# Side-chain recognition between a minibinder and the immunity protein CdiI

The target is CdiI, a ribonuclease toxin immunity protein from Eubacteriales, and the sequence used here may be one domain of it.

Target sequence: MRVSEEKEKYLKLYFEYICFLGELEIGAVKQMAQSKGQGAEYISCSFDPEDEDYKEGYVTLLFWKPADDEDTMIFIENSLFYERLLEVCNAHITKNSNDKELLDGYLNQIKKDLKIS

Starting minibinder, 75 residues: MSLEIALDFMKFLKERGIKFDTDEEIQEAFREFVEEEGIEDEIPENFSFKPSEDGNRLVLVYDGLELEFFYNVRN

Predicted structure:
Amino acid sequence: MRVSEEKEKYLKLYFEYICFLGELEIGAVKQMAQSKGQGAEYISCSFDPEDEDYKEGYVTLLFWKPADDEDTMIFIENSLFYERLLEVCNAHITKNSNDKELLDGYLNQIKKDLKIS
Amino acid sequence: MSLEIALDFMKFLKERGIKFDTDEEIQEAFREFVEEEGIEDEIPENFSFKPSEDGNRLVLVYDGLELEFFYNVRN
Repeated sequence: MRVSEEKEKYLKLYFEYICFLGELEIGAVKQMAQSKGQGAEYISCSFDPEDEDYKEGYVTLLFWKPADDEDTMIFIENSLFYERLLEVCNAHITKNSNDKELLDGYLNQIKKDLKIS
Repeated sequence: MSLEIALDFMKFLKERGIKFDTDEEIQEAFREFVEEEGIEDEIPENFSFKPSEDGNRLVLVYDGLELEFFYNVRN
């Protein structure tokens, strides 16, 4: 599997995990906004400069066993991660317009923390 | 990979409206899923599913480690 295909695979799996069966977990987006990352024990994202694995300009995705067969770290460009996050949040808002103000607030904070103009 | 198998299994359960009360029923459904998808060779050793402690959520057990999903398995 080529490196670009691997990144796309894990990015897709991360968002499938937080958008299980098409239902966005708003708490995950809230955590990203409040903590510069989101995580369960075995699956996480991080863009916190204080984390040891931080890479400037990238969101770090971590998959540990049992989520993956081996411990896996994937670096996703900030703009690509945000674009996908925006897509899943907007899809949720289309179905649940009452959540628009809340999610837009979280998205604005995340955009600031990812340093995206 | 384990997460991909688990997500596909939950899609299988949802598409067929399958819910369970017991570990045996979950394991039977997983066997059906594996057979239908033809992925017997892709299933790792020590790889199974069970209900969570409260009986409501699906849990992947892989080499003694547990990953809980937001999928309600109880009838």

The site on the target includes the helical residues Leu13, Glu16 and Tyr17, followed by a loop bearing Phe20 and Leu21. It extends across Tyr42, Ile43 and Phe63 to a second loop running from Lys65 to Asp69. The binder meets this surface with its first helix, two strands and nearby loops.

All structures and binding outcomes described here are computed by a structure prediction model, and none is measured in an assay. Each mutant is made from, and compared with, the reference: the best design so far, initially the starting one.

## M10F + L65D

With M10F + L65D, computed binding goes down, and the mutant has no reliable placement on the target. In the reference, binder Met10 rests on the target's Phe20, and binder Leu65 lies against its Lys65 and Pro66. Aspartate could in principle pair with the lysine, but offers little nonpolar surface to the proline. That loss or the bulkier ring at position 10 could be responsible.

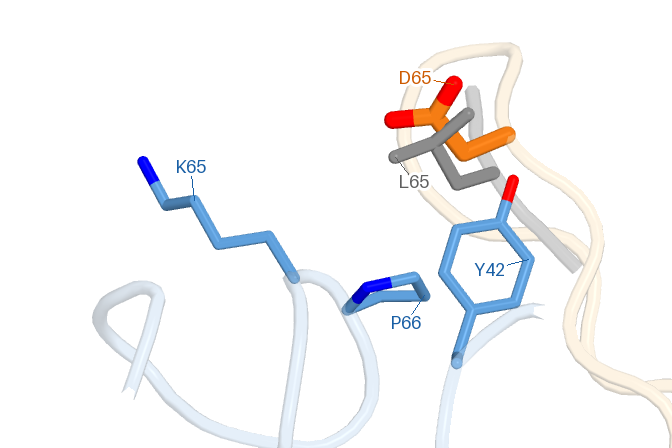
L65D beside the target's Tyr42, Lys65 and Pro66, with the old side chain gray, the new one orange and target residues blue. These views use one predicted model apiece and draw its polar contacts as dashes; a bond that most other predictions lack is treated as absent in the text.

## S2I

S2I is predicted to diminish binding. Binder Ser2, at the start of the first helix, hydrogen-bonds to the target backbone at Pro66, Ala67 and Asp68, whereas the mutant's position is uncertain. Isoleucine has no hydroxyl, and its branched side chain may sit awkwardly where the helix meets this loop.

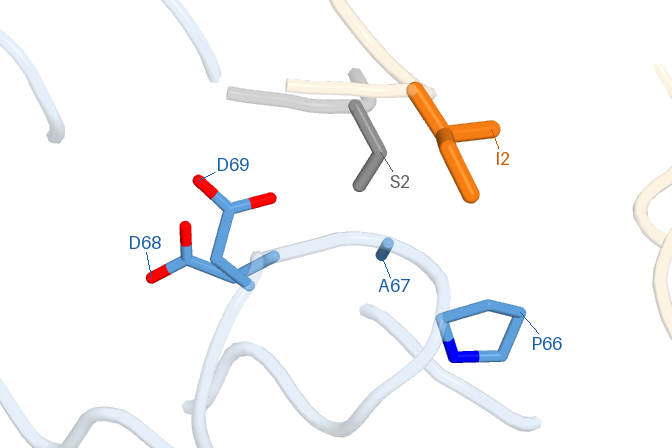
S2I next to the target's Pro66, Ala67, Asp68 and Asp69.

## L3E + F70M

Predicted affinity falls with L3E + F70M, and no dependable complex emerges. Binder Leu3 normally nestles against the target's Ile43, Phe63 and Ala67, while binder Phe70 only grazes the target's Phe20. The cost of burying a carboxylate among nonpolar groups makes L3E the likelier cause, although the pairing prevents a firm assignment.

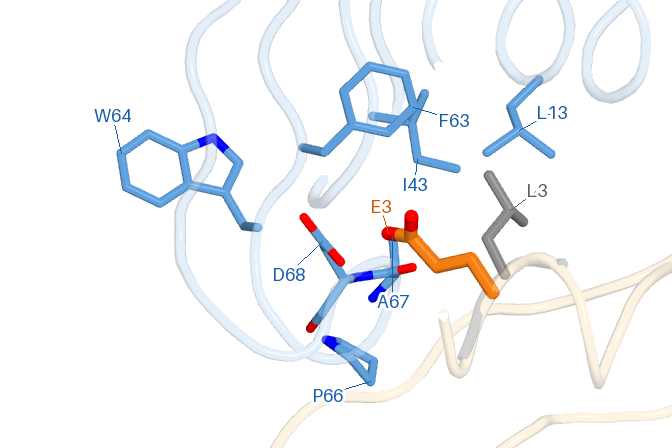
L3E, with the mutant laid onto the earlier design's pose, among the target's Leu13, Ile43, Phe63, Trp64, Pro66, Ala67 and Asp68.

## F70W

F70W leaves computed binding essentially unchanged, and the reference stands. Like the phenylalanine it replaces, tryptophan in this binder loop just brushes the target's Phe20. The larger ring apparently finds no additional surface to cover.

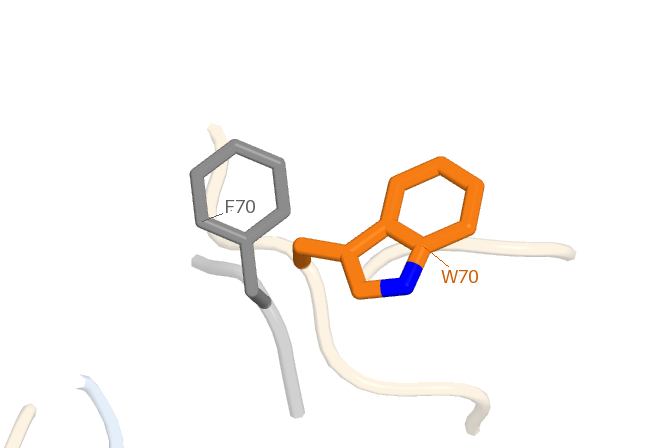
F70W, with no target residue close enough to be drawn.

## L7F

The modelled interface improves with L7F, and this mutant becomes the reference. Leu7, in the binder's first helix, packs only on the target's Phe20. Phenylalanine also reaches Leu13, Glu16 and Tyr17, which suggests that its broad, flat ring fills a space that leucine leaves partly empty.

Neighboring contacts shift too. Binder Leu3, Lys11 and Leu67 gain packing on the target's Leu13, Phe20 and Tyr17, respectively. Binder Glu4 leaves the target's Leu13, and hydrogen bonds are lost from binder Ser2 to target Asp68 and from binder Tyr62 to target Asp69. The added packing seems to outweigh these losses.

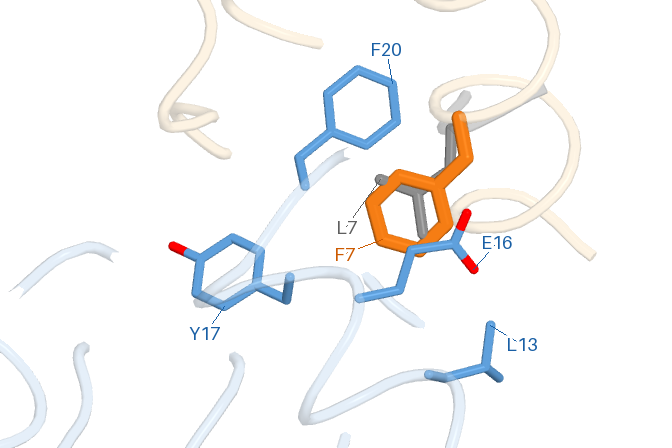
L7F among the target's Leu13, Glu16, Tyr17 and Phe20.

## R57K + Y71P

R57K + Y71P sends computed binding sharply down, leaving the binder without a credible pose. In the reference, binder Arg57 has only a glancing contact with the target's Glu25, and binder Tyr71 packs on its Phe20. Lysine preserves the charge, whereas proline removes an aromatic ring and constrains the loop. Y71P is thus the more drastic change, but it is not tested alone.

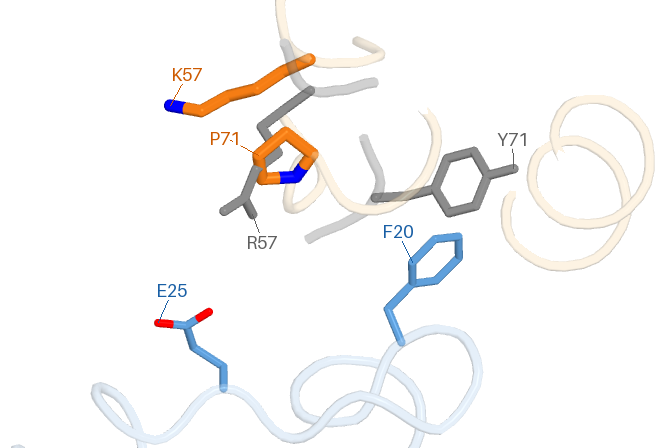
Y71P and R57K with the target's Phe20 and Glu25.

## F7K

Predicted affinity falls steeply with F7K. The binder's ring no longer lies against the target's Leu13, Glu16, Tyr17 and Phe20, and the model cannot settle on a complex. Although Glu16 offers an opposite charge, a slender lysine probably cannot replace the ring's packing.

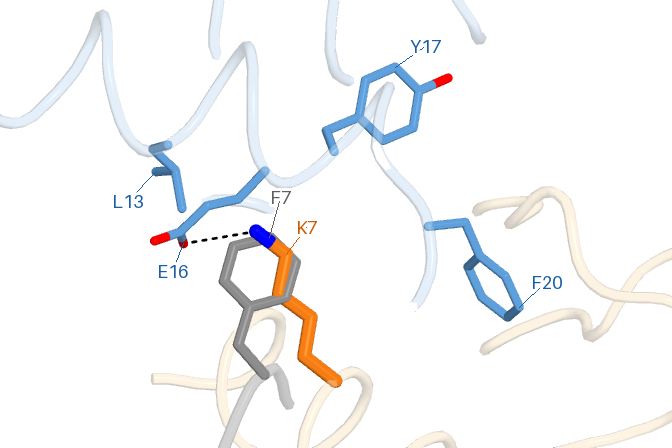
F7K beside the target's Leu13, Glu16, Tyr17 and Phe20.

## F7G + D63M

F7G + D63M is predicted to diminish binding greatly, with no trustworthy arrangement of the two chains. Glycine removes the binder's ring from the patch around the target's Tyr17 and tends to destabilize helices. Methionine cannot form the salt bridge that binder Asp63 makes with the target's Lys65. Either loss could contribute.

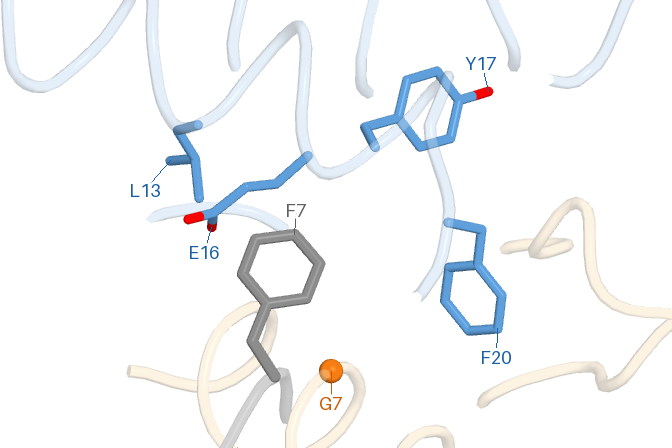
F7G facing the target's Leu13, Glu16, Tyr17 and Phe20.

## E66Y

The modelled interface deteriorates severely with E66Y, and the docking becomes uncertain. Glu66, on a binder strand, makes only marginal contact with the target's Tyr42 and Pro66, so the contacts do not explain an effect this large.

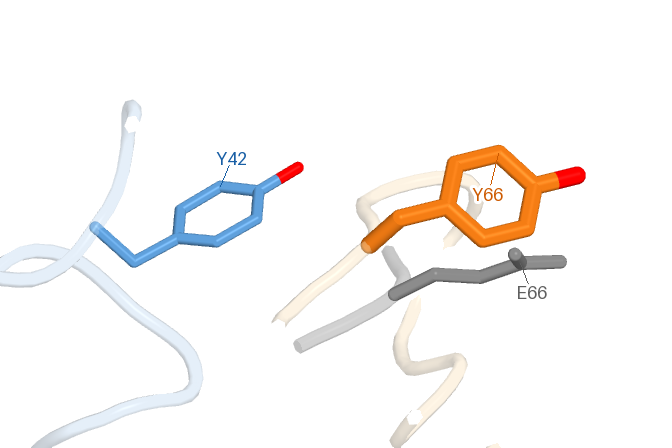
E66Y near the target's Tyr42.

## S2P

Computed binding goes up with S2P, which is carried forward into the reference. Binder Ser2 gives up its remaining hydrogen bonds to the target backbone at Pro66 and Ala67, and proline instead packs on Ala67, Asp68 and Asp69. Binder Tyr62 also recovers its hydrogen bond to the target's Asp69.

Since both proline and isoleucine lack a hydroxyl, their different outcomes may reflect shape. Proline is compact and well suited to the first turn of a helix, where it could hold the binder snugly against the target loop.

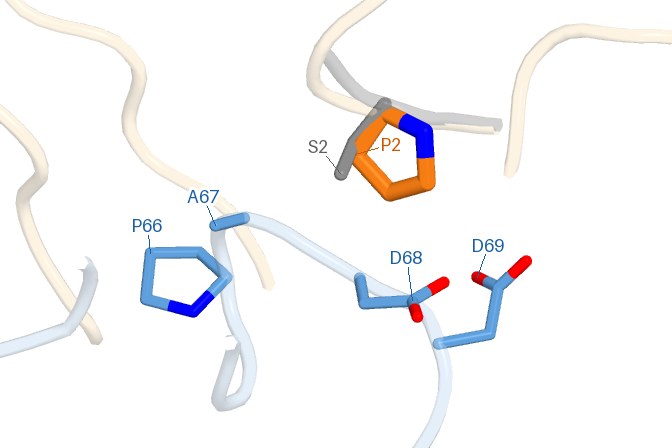
S2P against the target's Pro66, Ala67, Asp68 and Asp69.

## M1S + F69M

M1S + F69M is predicted to boost binding, and both mutations enter the reference. Binder Met1 packs on the target's Tyr10, Leu13 and Asp68, while serine only skims the latter two. At binder position 69, methionine retains phenylalanine's contact with the target's Tyr17. Binder Leu3 trades its backbone hydrogen bond with the target's Ala67 for packing on that residue.

These contacts do not readily explain the gain. Serine may cap the helix, or flexible methionine may fit Tyr17 better, but neither mutation can be credited separately.

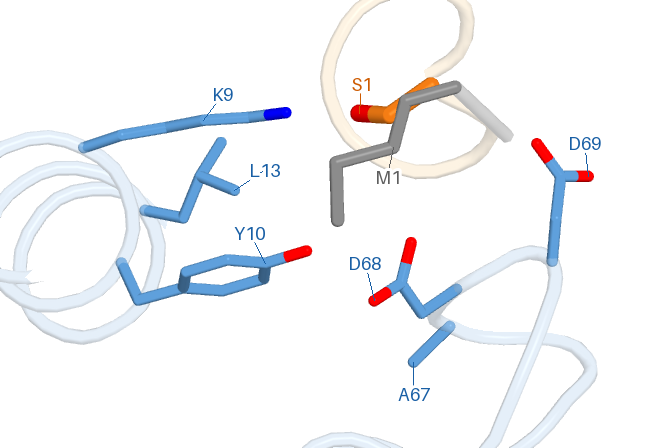
M1S with the target's Lys9, Tyr10, Leu13, Ala67, Asp68 and Asp69.

## L60V + E66W

With L60V + E66W, predicted affinity falls a long way and the binding mode is unresolved. Binder Leu60 packs on the target's Pro66, which a shorter valine may fail to reach. Binder Glu66 is still peripheral, yet tyrosine there is also unfavorable, so a large aromatic residue at this position may be enough to cause the decline.

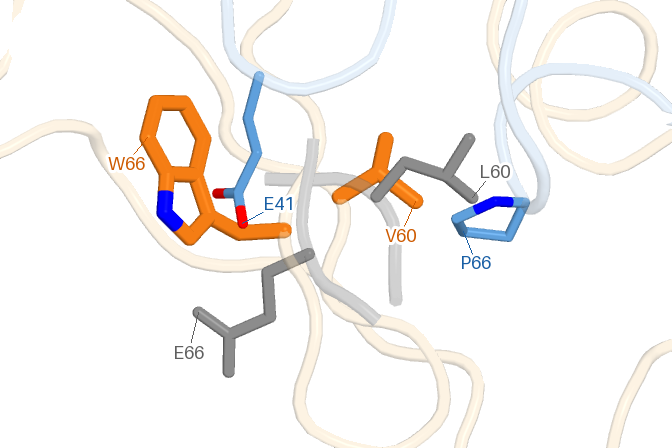
E66W and L60V with the target's Glu41 and Pro66.

## P2V

P2V makes computed binding go down. Binder Pro2 now lies along the target's Pro66, Ala67, Asp68 and Asp69, but valine keeps only Ala67 and Asp68. Binder Leu60 also loses its contact with the target's Pro66. Together with S2I, this suggests that side chains branched close to the backbone suit this helix end poorly.

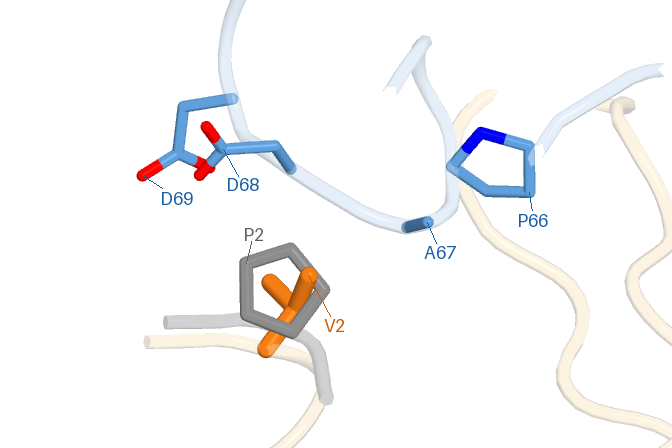
P2V alongside the target's Pro66, Ala67, Asp68 and Asp69.

## L67K

The modelled interface deteriorates markedly with L67K, and no convincing pose remains. Leu67 projects from a binder strand onto the target's Tyr17, Ile43 and Ala67. Lysine brings a charge to this largely nonpolar patch, where shedding its bound water is probably costly.

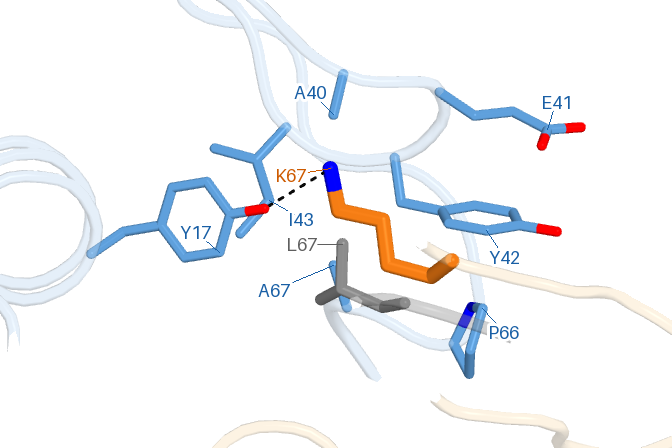
L67K among the target's Tyr17, Ala40, Glu41, Tyr42, Ile43, Pro66 and Ala67.

## F7L + L65V

Predicted affinity falls substantially with F7L + L65V. Leucine at binder position 7 touches only the target's Glu16, giving up Leu13, Tyr17 and Phe20. Valine at binder position 65 keeps the target's Pro66 but exchanges Lys65 for Tyr42.

Binder Lys11 loses its salt bridge to the target's Glu16. Binder Glu4 replaces Leu3 against the target's Leu13, and Leu3 regains its backbone hydrogen bond to the target's Ala67. The earlier L7F result suggests that removing the ring accounts for part of the decline, while valine's share is unknown.

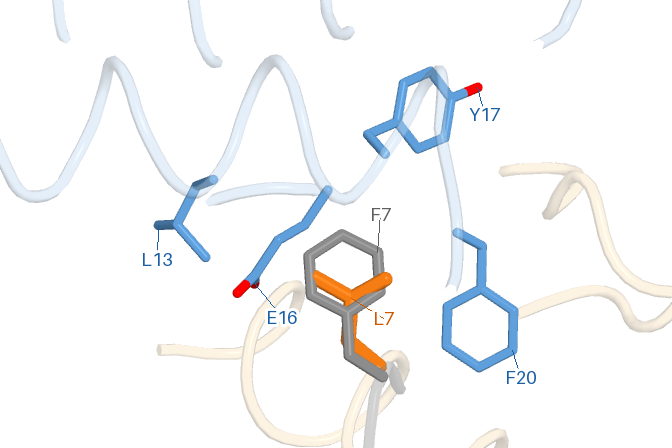
F7L against the target's Leu13, Glu16, Tyr17 and Phe20.

## F7E + E66N

F7E + E66N is predicted to diminish binding severely, and the binder cannot be placed with any assurance. Glutamate replaces the binder's ring with a negative charge beside the target's Glu16, plausibly adding repulsion to lost packing. Asparagine removes a charge from binder position 66, at the rim near the target's Tyr42 and Pro66, but its own effect is not isolated.

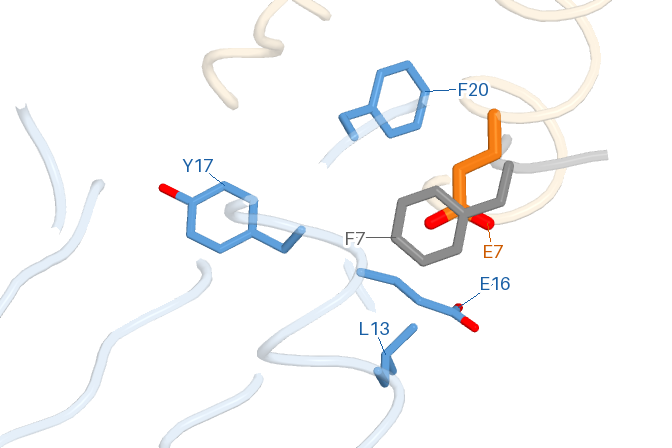
F7E near the target's Leu13, Glu16, Tyr17 and Phe20.

## F7Q + L67Y

Computed binding goes far down with F7Q + L67Y, again without a well-defined complex. Binder Phe7 and Leu67 both pack on the target's Tyr17 in the reference. Glutamine is neutral but offers less nonpolar surface than the ring, and tyrosine may crowd the target's Ile43 and Ala67. Their contributions cannot be separated.

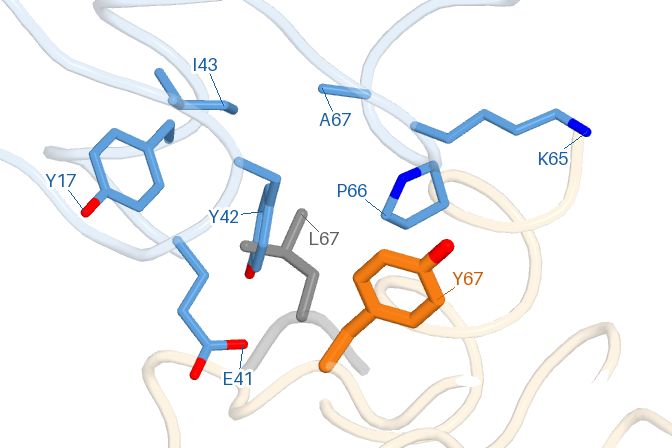
L67Y beside the target's Tyr17, Glu41, Tyr42, Ile43, Lys65, Pro66 and Ala67.

## The final design

The best design carries M1S + S2P + L7F + F69M. Its predicted binding is far better than that of the starting design, and its interface is modelled with confidence.

Final sequence: SPLEIAFDFMKFLKERGIKFDTDEEIQEAFREFVEEEGIEDEIPENFSFKPSEDGNRLVLVYDGLELEMFYNVRN

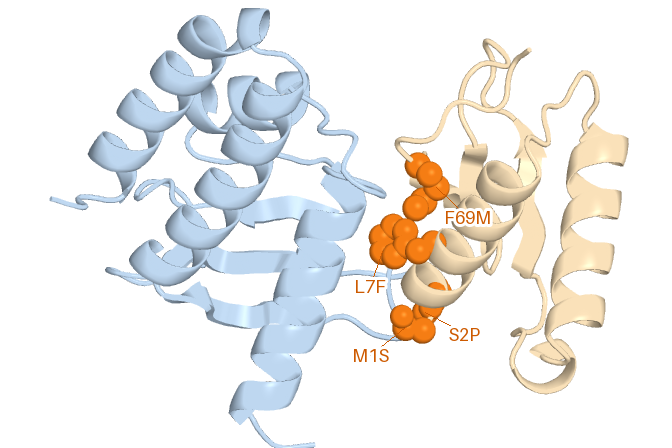
The whole final complex, with the target pale blue, the binder pale orange and the side chains that differ from the start as orange spheres.

## What this target wants from a binder

The predictions favor a nonpolar center. Phenylalanine at binder position 7 spans the target's Leu13, Glu16, Tyr17 and Phe20, while leucines at binder positions 3 and 67 cover its Ile43 and Ala67. Binder Met10, Met69, Phe70 and Tyr71 extend the packing over the target's Tyr17 and Phe20.

Along the target loop from Lys65 to Asp69, the predictions favor proline at binder position 2, with binder Leu60, Tyr62 and Leu65 gathered around the target's Pro66. Serine at binder position 1 and methionine at 69 are favored as a pair. Salt bridges join binder Lys11, Arg57 and Asp63 to the target's Glu16, Glu25 and Lys65, respectively, though none is tested alone.

The predictions argue against smaller or polar residues at binder position 7, a charge at 67 and probably at 3, and valine or isoleucine at 2. They also disfavor large aromatic residues at binder position 66, despite its slight contact with the target.